# Shaping an antibody against an Asp23/Gls24 family protein

The starting design is an antibody Fv, a pair of variable domains from a heavy chain (HC) and a light chain (LC). Its target is an Asp23/Gls24 family envelope stress response protein from Pseudonocardiaceae. Every structure and outcome here is computed, with no experiment behind it.

Target sequence: MTTVAELAHRIAHAVSADPAVARLDAGSLGLVATYVPGGKVAGVRVASPTGPVVLGVVLYLDRPLPEVTARLRELVRSVAGDMAVNVEVAGVVSTVDDAGELPPR

Starting design: VH: QVQLVQSGAEVKKPGASVKVSCKASGYIFTNLYMNWVRQAPRQGLEWMGMINPDDGDTRYAQKFKDRVTMTRDTSTSTVYMELSSLRSEDTAVYYCARGKVVDDQPIMYYWGQGTLVTVSS VL: DIVMTQTPLSLSVTPGQPASISCRSSESLDSPFIPPQLYWYLHKPGQPPQLLIYLLSLRLSGVPDRFSGSGSGTDFTLKISRVEAEDVGVYYCMQSLKYPPTFGGGTKVEIK

Folding the sequences together gives this model.
Amino acid sequence: MTTVAELAHRIAHAVSADPAVARLDAGSLGLVATYVPGGKVAGVRVASPTGPVVLGVVLYLDRPLPEVTARLRELVRSVAGDMAVNVEVAGVVSTVDDAGELPPR
Amino acid sequence: QVQLVQSGAEVKKPGASVKVSCKASGYIFTNLYMNWVRQAPRQGLEWMGMINPDDGDTRYAQKFKDRVTMTRDTSTSTVYMELSSLRSEDTAVYYCARGKVVDDQPIMYYWGQGTLVTVSS
Amino acid sequence: DIVMTQTPLSLSVTPGQPASISCRSSESLDSPFIPPQLYWYLHKPGQPPQLLIYLLSLRLSGVPDRFSGSGSGTDFTLKISRVEAEDVGVYYCMQSLKYPPTFGGGTKVEIK
């Protein structure tokens, strides 16, 4: 059986590797986290081996946020199993083109 | 979109050095690294190293460590790869590729158009 | 360094038919805490390489669902369920589990 700590690490790695994710974020109160031996996994809260999961993320602003959050929920399920996933978008990072302006969506 | 534009083709003699530029446009992401990958004729892709444009931190593949230097100019969002002591086997197309590092491992999302470097006597 | 070996060297496929590309690593890419660090790139003629699949099976945004990646241990596969003309090019696998990242030798896909 996969432990909460193993799920949290697996989810954090997969979410961090998504090109739309600038970083994981524990939220303003630090509550989006999973405590593990030796520390915590910030930005991923796993309540039990069957979920639910809460992600805290900062996203790049280069595509519609609903599309990105839907993909992140599917991503979590692909690496952790079928479970409830809530995505909390803590912020966005703007993008600029070669003239210093935001790229088109 | 992110666009990577590289300098033009170069012809060099053995023993010389080459410096290829890669200008990024669009946006700058946190934890973004610029990678360099080459492809010699009739060969596959070979990773050479990477640089973090924000602080200049570099990591080189062991094969190139003694001959490669990667630098950046943050004001122009440009990185450079210089390969010294050129040999004929260094003839290749050199690509820059931008991406993230996750758990110390590079992921390359966007690539430049490539720069042909020909080393011949 | 981890050696990545691809087969076949080339494929000639009738449009609409499936294609399957194998990639084998010299060491296991399995990890208890990290998804397999296996990537697939497509290098179309006259274009830079483009990332299709990351972390074994995750499609980059904009990549059609006819592309799928799978595998474990040392054996990995990219499948194209229905090959289209725009899929022509050389496909490379890459591992990024251990430094340095290394690429397979490539599989050329052509239309018959």

Numbering is sequential along each chain. Antibody residues are marked HC or LC, and unmarked residues belong to the target.

The antibody sits along the target's first helix. At the helix's end, HC Lys100 hydrogen-bonds to the backbone of Ser16, Asp18 and Val21, with HC Val102, HC Asp103, HC Ile107 and HC Tyr109 spread between His13 and Pro19. The light chain follows the same stretch from Glu6 onward and also reaches Arg63 and Leu75. The first heavy-chain loop meets a separate patch around Tyr60, Asp62 and Thr95.

Variant 1. Our model suggests that leucine in place of HC Lys100, with arginine in place of LC Tyr54, greatly hinders recognition of the target. Leucine cannot replace the lysine's hydrogen bonds to the backbone, and arginine removes a ring that rests on Ala17 and Asp18 and hydrogen-bonds to the latter. Either loss could matter, but the variant has no reliable pose to inspect. The starting design remains the working design.

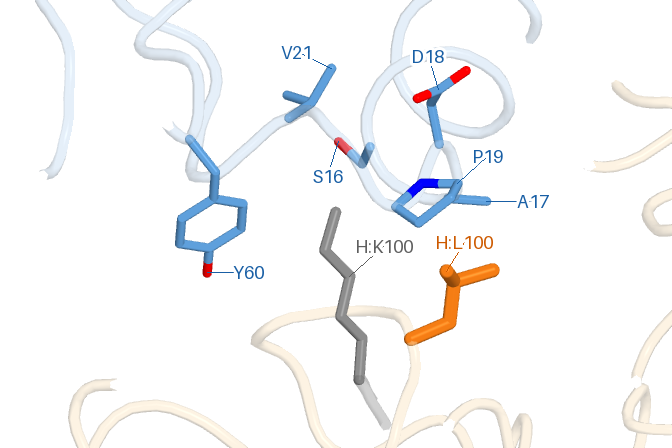
Leucine in place of HC Lys100, overlaid on the working pose near Ser16, Asp18 and Val21, with the old side chain gray, the new one orange and target residues blue. The close-ups each come from a single predicted structure, whose polar contacts are dashed; the description keeps to bonds found in a majority of the models.

Variant 2. With tryptophan in place of HC Tyr27 and valine in place of HC Lys100, predicted binding is far weaker than in the working design. The tyrosine hydrogen-bonds to Asp62 and lies against Thr95 and Val96, where a larger ring with no hydroxyl may fit poorly. Valine has neither the reach nor the charged tip of lysine. No convincing complex forms in the model, and both changes are dropped.

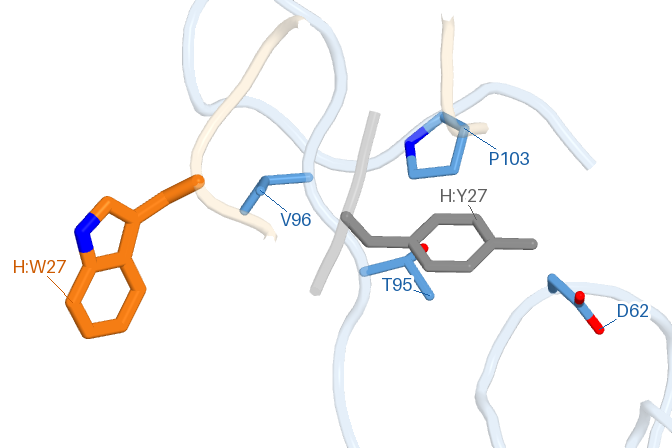
Tryptophan in place of HC Tyr27, overlaid on the working pose near Asp62, Thr95 and Val96.

Variant 3. Due to aspartate in place of HC Tyr109 and tyrosine in place of LC Leu55, the modelled interaction is severely undermined. HC Tyr109 covers Pro19 and hydrogen-bonds to the Ala17 backbone, both awkward jobs for a short, negative side chain. LC Leu55 fits against His13 and Ala14, where a ring could crowd the helix. The pose is too uncertain to check either idea, and neither change is kept.

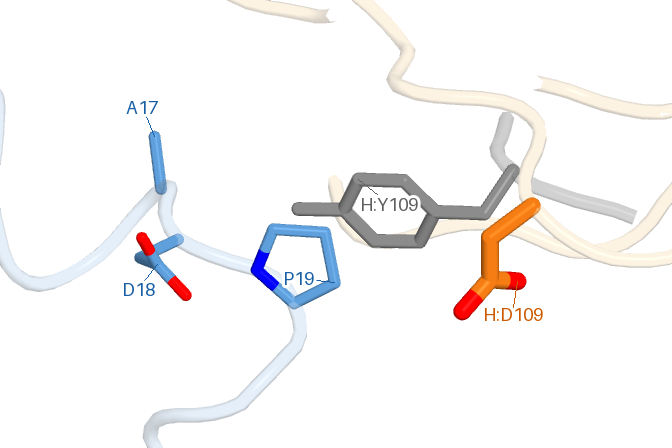
Aspartate in place of HC Tyr109, with Ala17, Asp18 and Pro19.

Variant 4. The form with alanine in place of HC Val102 and tyrosine in place of LC Gln37 is predicted to perform far worse than the working design. The valine nestles among His13, Ser16 and Ala17, while the glutamine only grazes His13. Shrinking one may leave a gap, and enlarging the other may cause a clash. The model cannot place this antibody with confidence, and the working design stands.

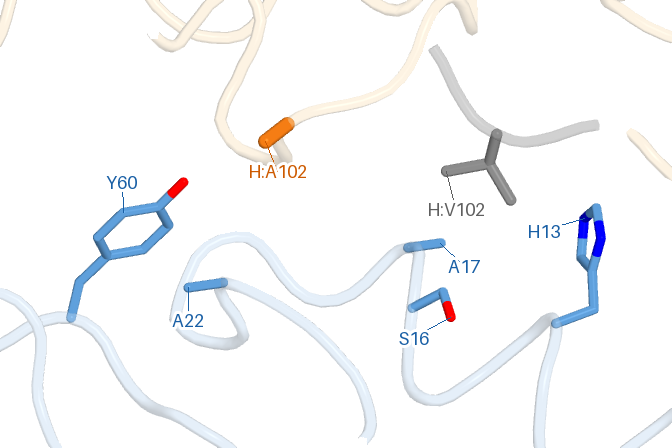
Alanine in place of HC Val102, overlaid on the working pose near His13, Ser16 and Ala17.

Variant 5. For glutamine in place of HC Phe29 and histidine in place of HC Val102, the direction of predicted binding is steeply downward. The first change removes a ring that lies against Tyr60 and Thr95. The second puts a larger, more polar group where valine meets the helix. Lost hydrophobic packing is a plausible cause, though no dependable pose shows it, and the pair is set aside.

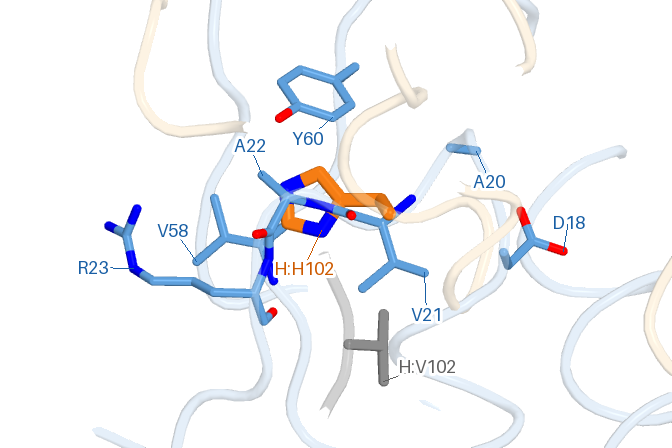
Histidine in place of HC Val102, overlaid on the working pose with Asp18, Val21, Ala22 and Tyr60.

Variant 6. With tyrosine in place of HC Lys100 and valine in place of LC Leu55, computed binding is badly impaired. Tyrosine can donate a hydrogen bond, but its rigid, neutral ring is probably a poor substitute for a flexible chain ending in an ammonium group. Valine may also fall short of His13 and Ala14. The binding mode is unresolved, and neither change carries forward.

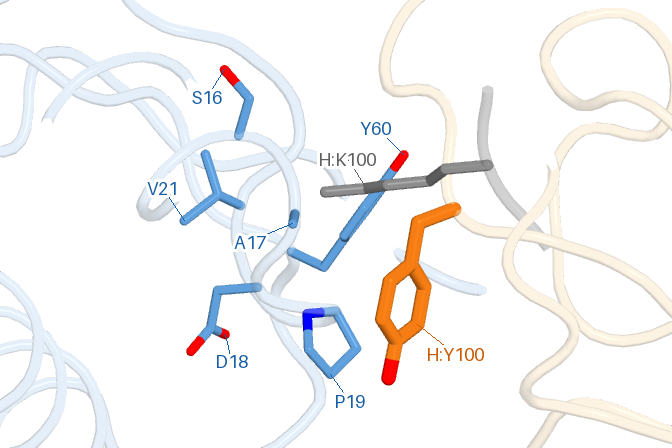
Tyrosine in place of HC Lys100, overlaid on the working pose near Ser16, Asp18 and Val21.

Variant 7. Our model suggests that valine in place of HC Lys100, now with threonine in place of LC Gln37, hinders recognition of the target. The setback is smaller than in variant 2, but again there is no trustworthy pose. Since the glutamine only brushes His13, losing the lysine's backbone bonds seems the likelier cause. The working design is unchanged.

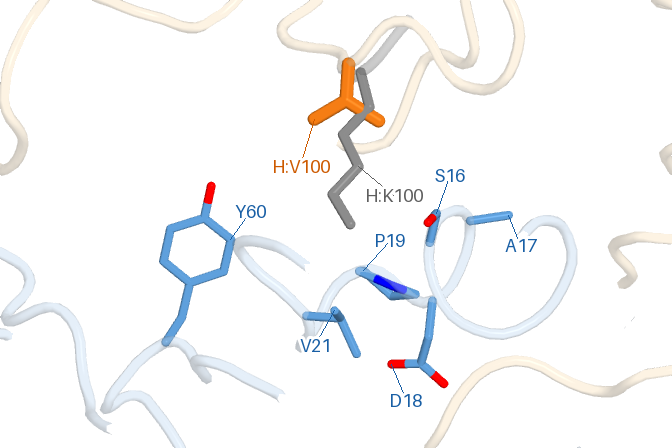
Valine in place of HC Lys100, overlaid on the working pose near Ser16, Asp18 and Val21.

Variant 8. With isoleucine in place of LC Leu58 and glutamine in place of LC Lys98, predicted binding is stronger than in the working design. Isoleucine keeps leucine's hydrophobic contact with Leu75, using a differently branched side chain. The glutamine removes a positive charge, but neither residue at LC position 98 touches the target consistently. The contacts do not explain the gain. Both changes enter the working design.

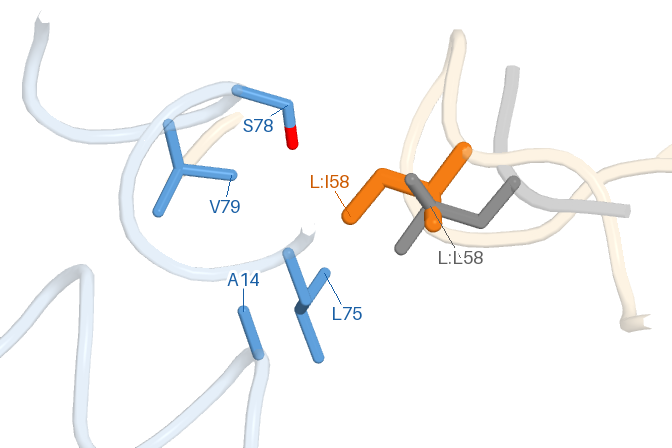
Isoleucine in place of LC Leu58, with Ala14, Leu75, Ser78 and Val79.

Variant 9. Due to glutamine in place of HC Tyr109 and threonine in place of LC Ser61, the modelled interaction is heavily undermined. Glutamine can hydrogen-bond but offers Pro19 no aromatic face. The serine, which now rests against Arg71, gives way to a bulkier, branched residue. The parallel with variant 3 casts suspicion on the missing tyrosine, though no settled pose confirms this. Both changes are discarded.

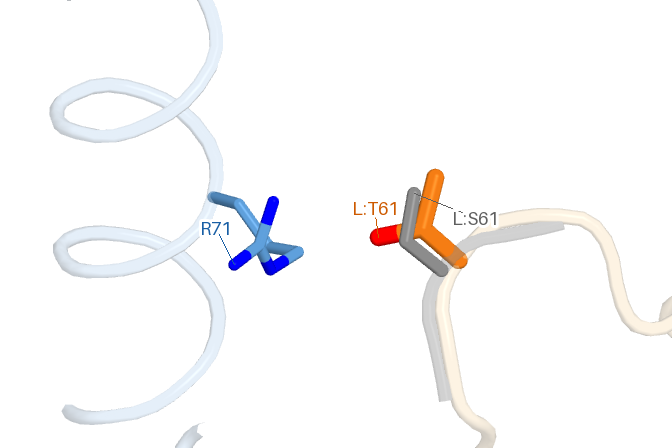
Threonine in place of LC Ser61, overlaid on the working pose near Arg71.

Variant 10. The form with arginine in place of HC Lys100 and phenylalanine in place of LC Ile34 is expected to perform far worse than the working design. Arginine keeps the positive charge, but its broad, flat tip may not suit the backbone site that holds lysine. Phenylalanine could also be too large where isoleucine meets His13. Without a credible pose the explanation stays open, and neither change is adopted.

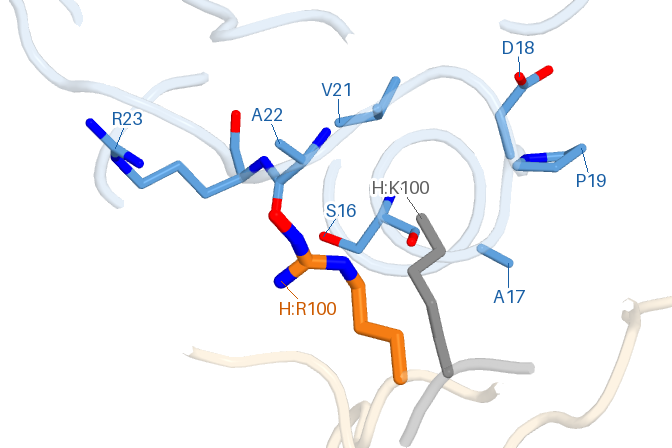
Arginine in place of HC Lys100, with Ser16, Asp18, Val21 and Arg23.

Variant 11. For aspartate in place of HC Asn31 and phenylalanine in place of LC Leu60, the direction of predicted binding is upward. The leucine has no lasting contact in the working design, whereas phenylalanine settles against Pro19, and aromatic rings often pair well with proline. The asparagine skims Ala22 and Tyr60, and the aspartate skims only Tyr60. Elsewhere, HC Gln105 comes to rest on His13. The ring offers the most visible explanation, but its effect is not isolated. Both changes are kept.

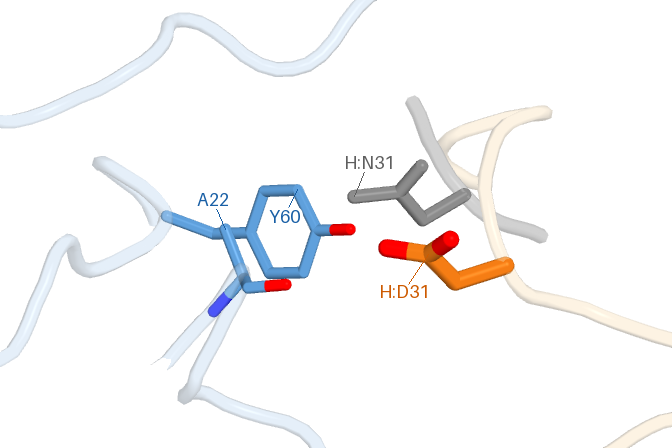
Aspartate in place of HC Asn31, with Ala22 and Tyr60.

Variant 12. With serine in place of HC Thr30 and methionine in place of LC Ser31, computed binding is sharply impaired. The threonine's hydrogen bond to Tyr60 disappears even though serine retains a hydroxyl, and methionine loses its predecessor's faint contact with Arg10. Packing is also lost between LC Pro32 and Glu6, and between His13 and both HC Gln105 and LC Pro35. Such scattered losses suggest that the loops shift. The working design stays as it is.

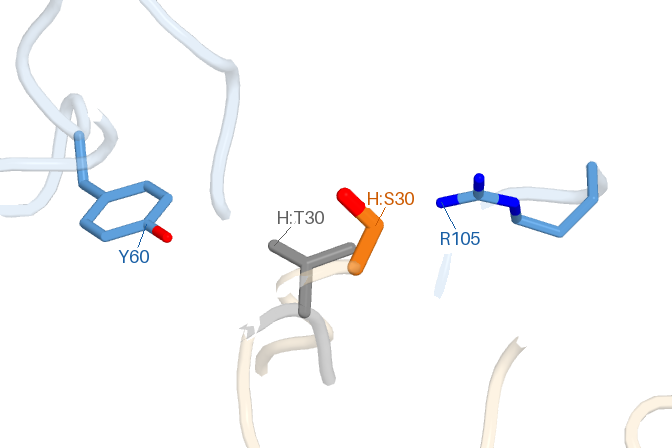
Serine in place of HC Thr30, with Tyr60 and Arg105.

Variant 13. Our model suggests that leucine in place of both LC Pro32 and LC Ile58 has little effect on recognition of the target. LC Leu32 still leans on Glu6 but lacks the proline's backbone hydrogen bond with Arg10. LC Leu58, the original residue, still meets Leu75. Both changes may be tolerated, or their effects may cancel. The working design keeps its proline and isoleucine.

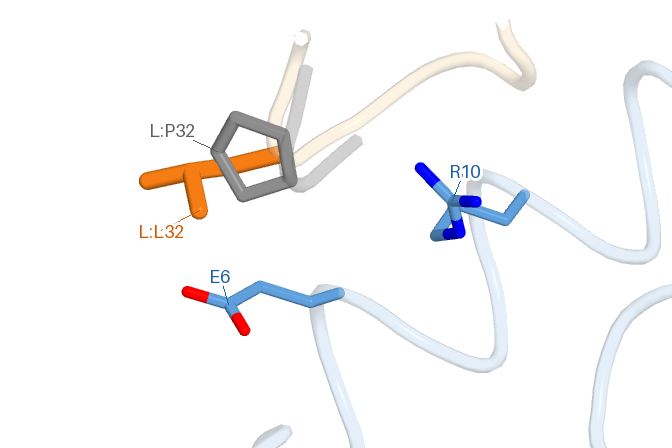
Leucine in place of LC Pro32, with Glu6 and Arg10.

Variant 14. With leucine in place of HC Tyr109 and aspartate in place of LC Phe33, predicted binding is weaker than in the working design. Leucine still covers Pro19 but gives up the hydrogen bond to Ala17. Aspartate loses the phenylalanine's contact with His9 and its backbone bond with Arg10, and sits against Glu6, where like charges may repel. LC Tyr54 trades packing against Ala17 for a hydrogen bond to Asp18, while HC Gln105 and LC Ile34 come off His13. Neither change is retained.

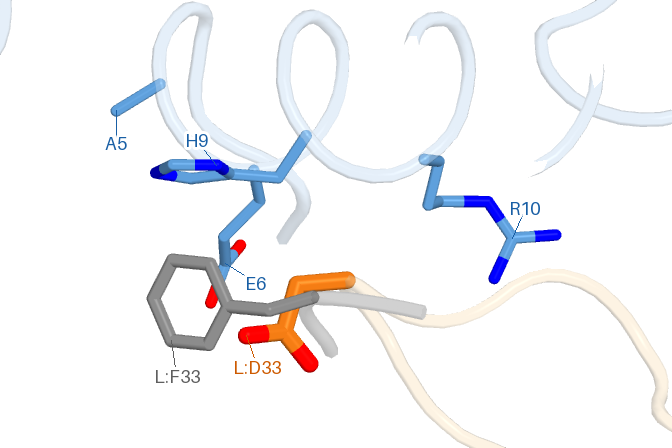
Aspartate in place of LC Phe33, with Ala5, Glu6, His9 and Arg10.

Variant 15. Due to glutamine in place of HC Val102 and leucine in place of LC Pro32, the modelled interaction is greatly undermined. Glutamine adds hydrogen bonds to His13 but loses valine's contact with Ser16, and this time the leucine has no stable hold on the target. HC Asp103, HC Gln105 and LC Pro35 all stop packing against His13, although HC Phe29 gains contact with Asp62. Because variant 13 tolerates the same leucine, glutamine is the likelier culprit, perhaps forming its bonds at the expense of its neighbours' fit. The pair is dropped.

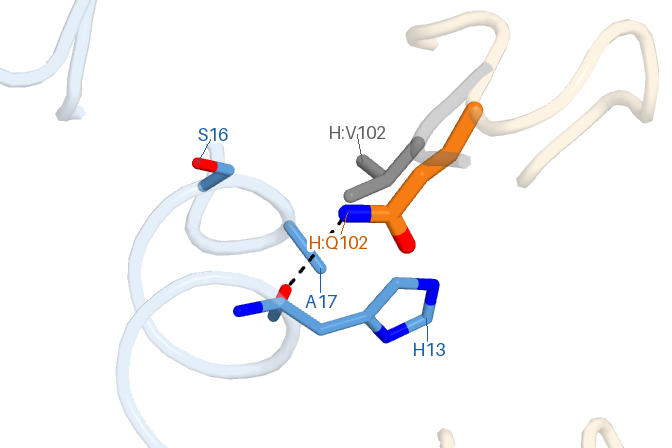
Glutamine in place of HC Val102, with His13, Ser16 and Ala17.

Variant 16. The form with phenylalanine in place of HC Leu32 and glycine in place of HC Arg98 is predicted to perform better than the working design. The leucine makes no consistent contact, while phenylalanine reaches Tyr60, bringing aromatic side chains together. Neither arginine nor glycine steadily engages the target, so any effect there is probably indirect, perhaps through loop shape. Their contributions cannot be separated, and both are kept.

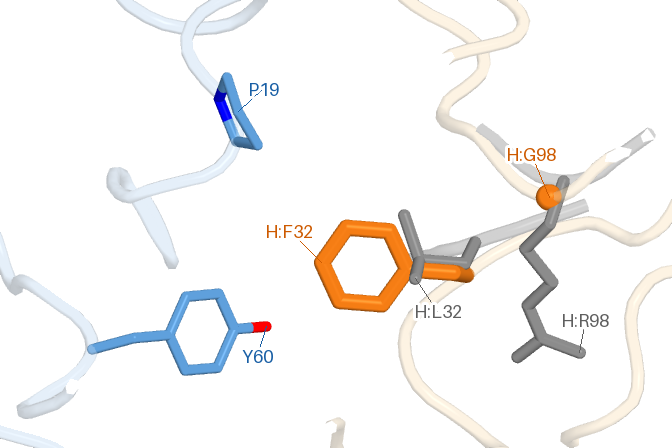
Phenylalanine in place of HC Leu32 and glycine in place of HC Arg98, with Pro19 and Tyr60.

Variant 16 is the best design overall, with a confidently modelled interface and far better predicted binding than the start. It carries HC Asp31, HC Phe32, HC Gly98, LC Ile58, LC Phe60 and LC Gln98.

Final design: VH: QVQLVQSGAEVKKPGASVKVSCKASGYIFTDFYMNWVRQAPRQGLEWMGMINPDDGDTRYAQKFKDRVTMTRDTSTSTVYMELSSLRSEDTAVYYCAGGKVVDDQPIMYYWGQGTLVTVSS VL: DIVMTQTPLSLSVTPGQPASISCRSSESLDSPFIPPQLYWYLHKPGQPPQLLIYLLSIRFSGVPDRFSGSGSGTDFTLKISRVEAEDVGVYYCMQSLQYPPTFGGGTKVEIK

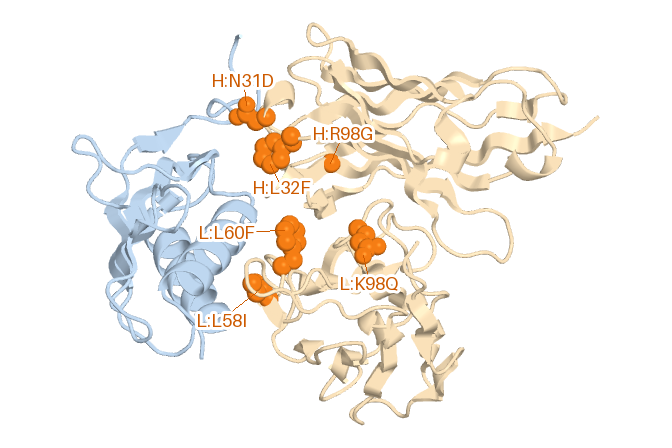
The whole final complex, with the target pale blue, the antibody pale orange and side chains that differ from the start as orange spheres.

What does this target want from a binder? The predictions favor a close fit around the end of its first helix, although paired changes make each position's preference an inference. The core appears to be HC Lys100 donating hydrogen bonds to the backbone, compact HC Val102 sitting among His13, Ser16 and Ala17, and HC Tyr109 supplying both a ring for Pro19 and a hydrogen bond to Ala17.

Around that core, the predictions favor aromatic and hydrophobic side chains: LC Phe60 on Pro19, LC Phe33 on Glu6 and His9, LC Ile34 and LC Leu55 on His13, and isoleucine or perhaps leucine at LC position 58 against Leu75. Tyr60 is met by HC Ile28 and HC Phe32, with a hydrogen bond from HC Asp31. The predictions argue against replacing the core lysine or tyrosine, resizing the valine, putting a negative charge beside Glu6, or adding hydrogen bonds to His13 at the cost of the packing around it.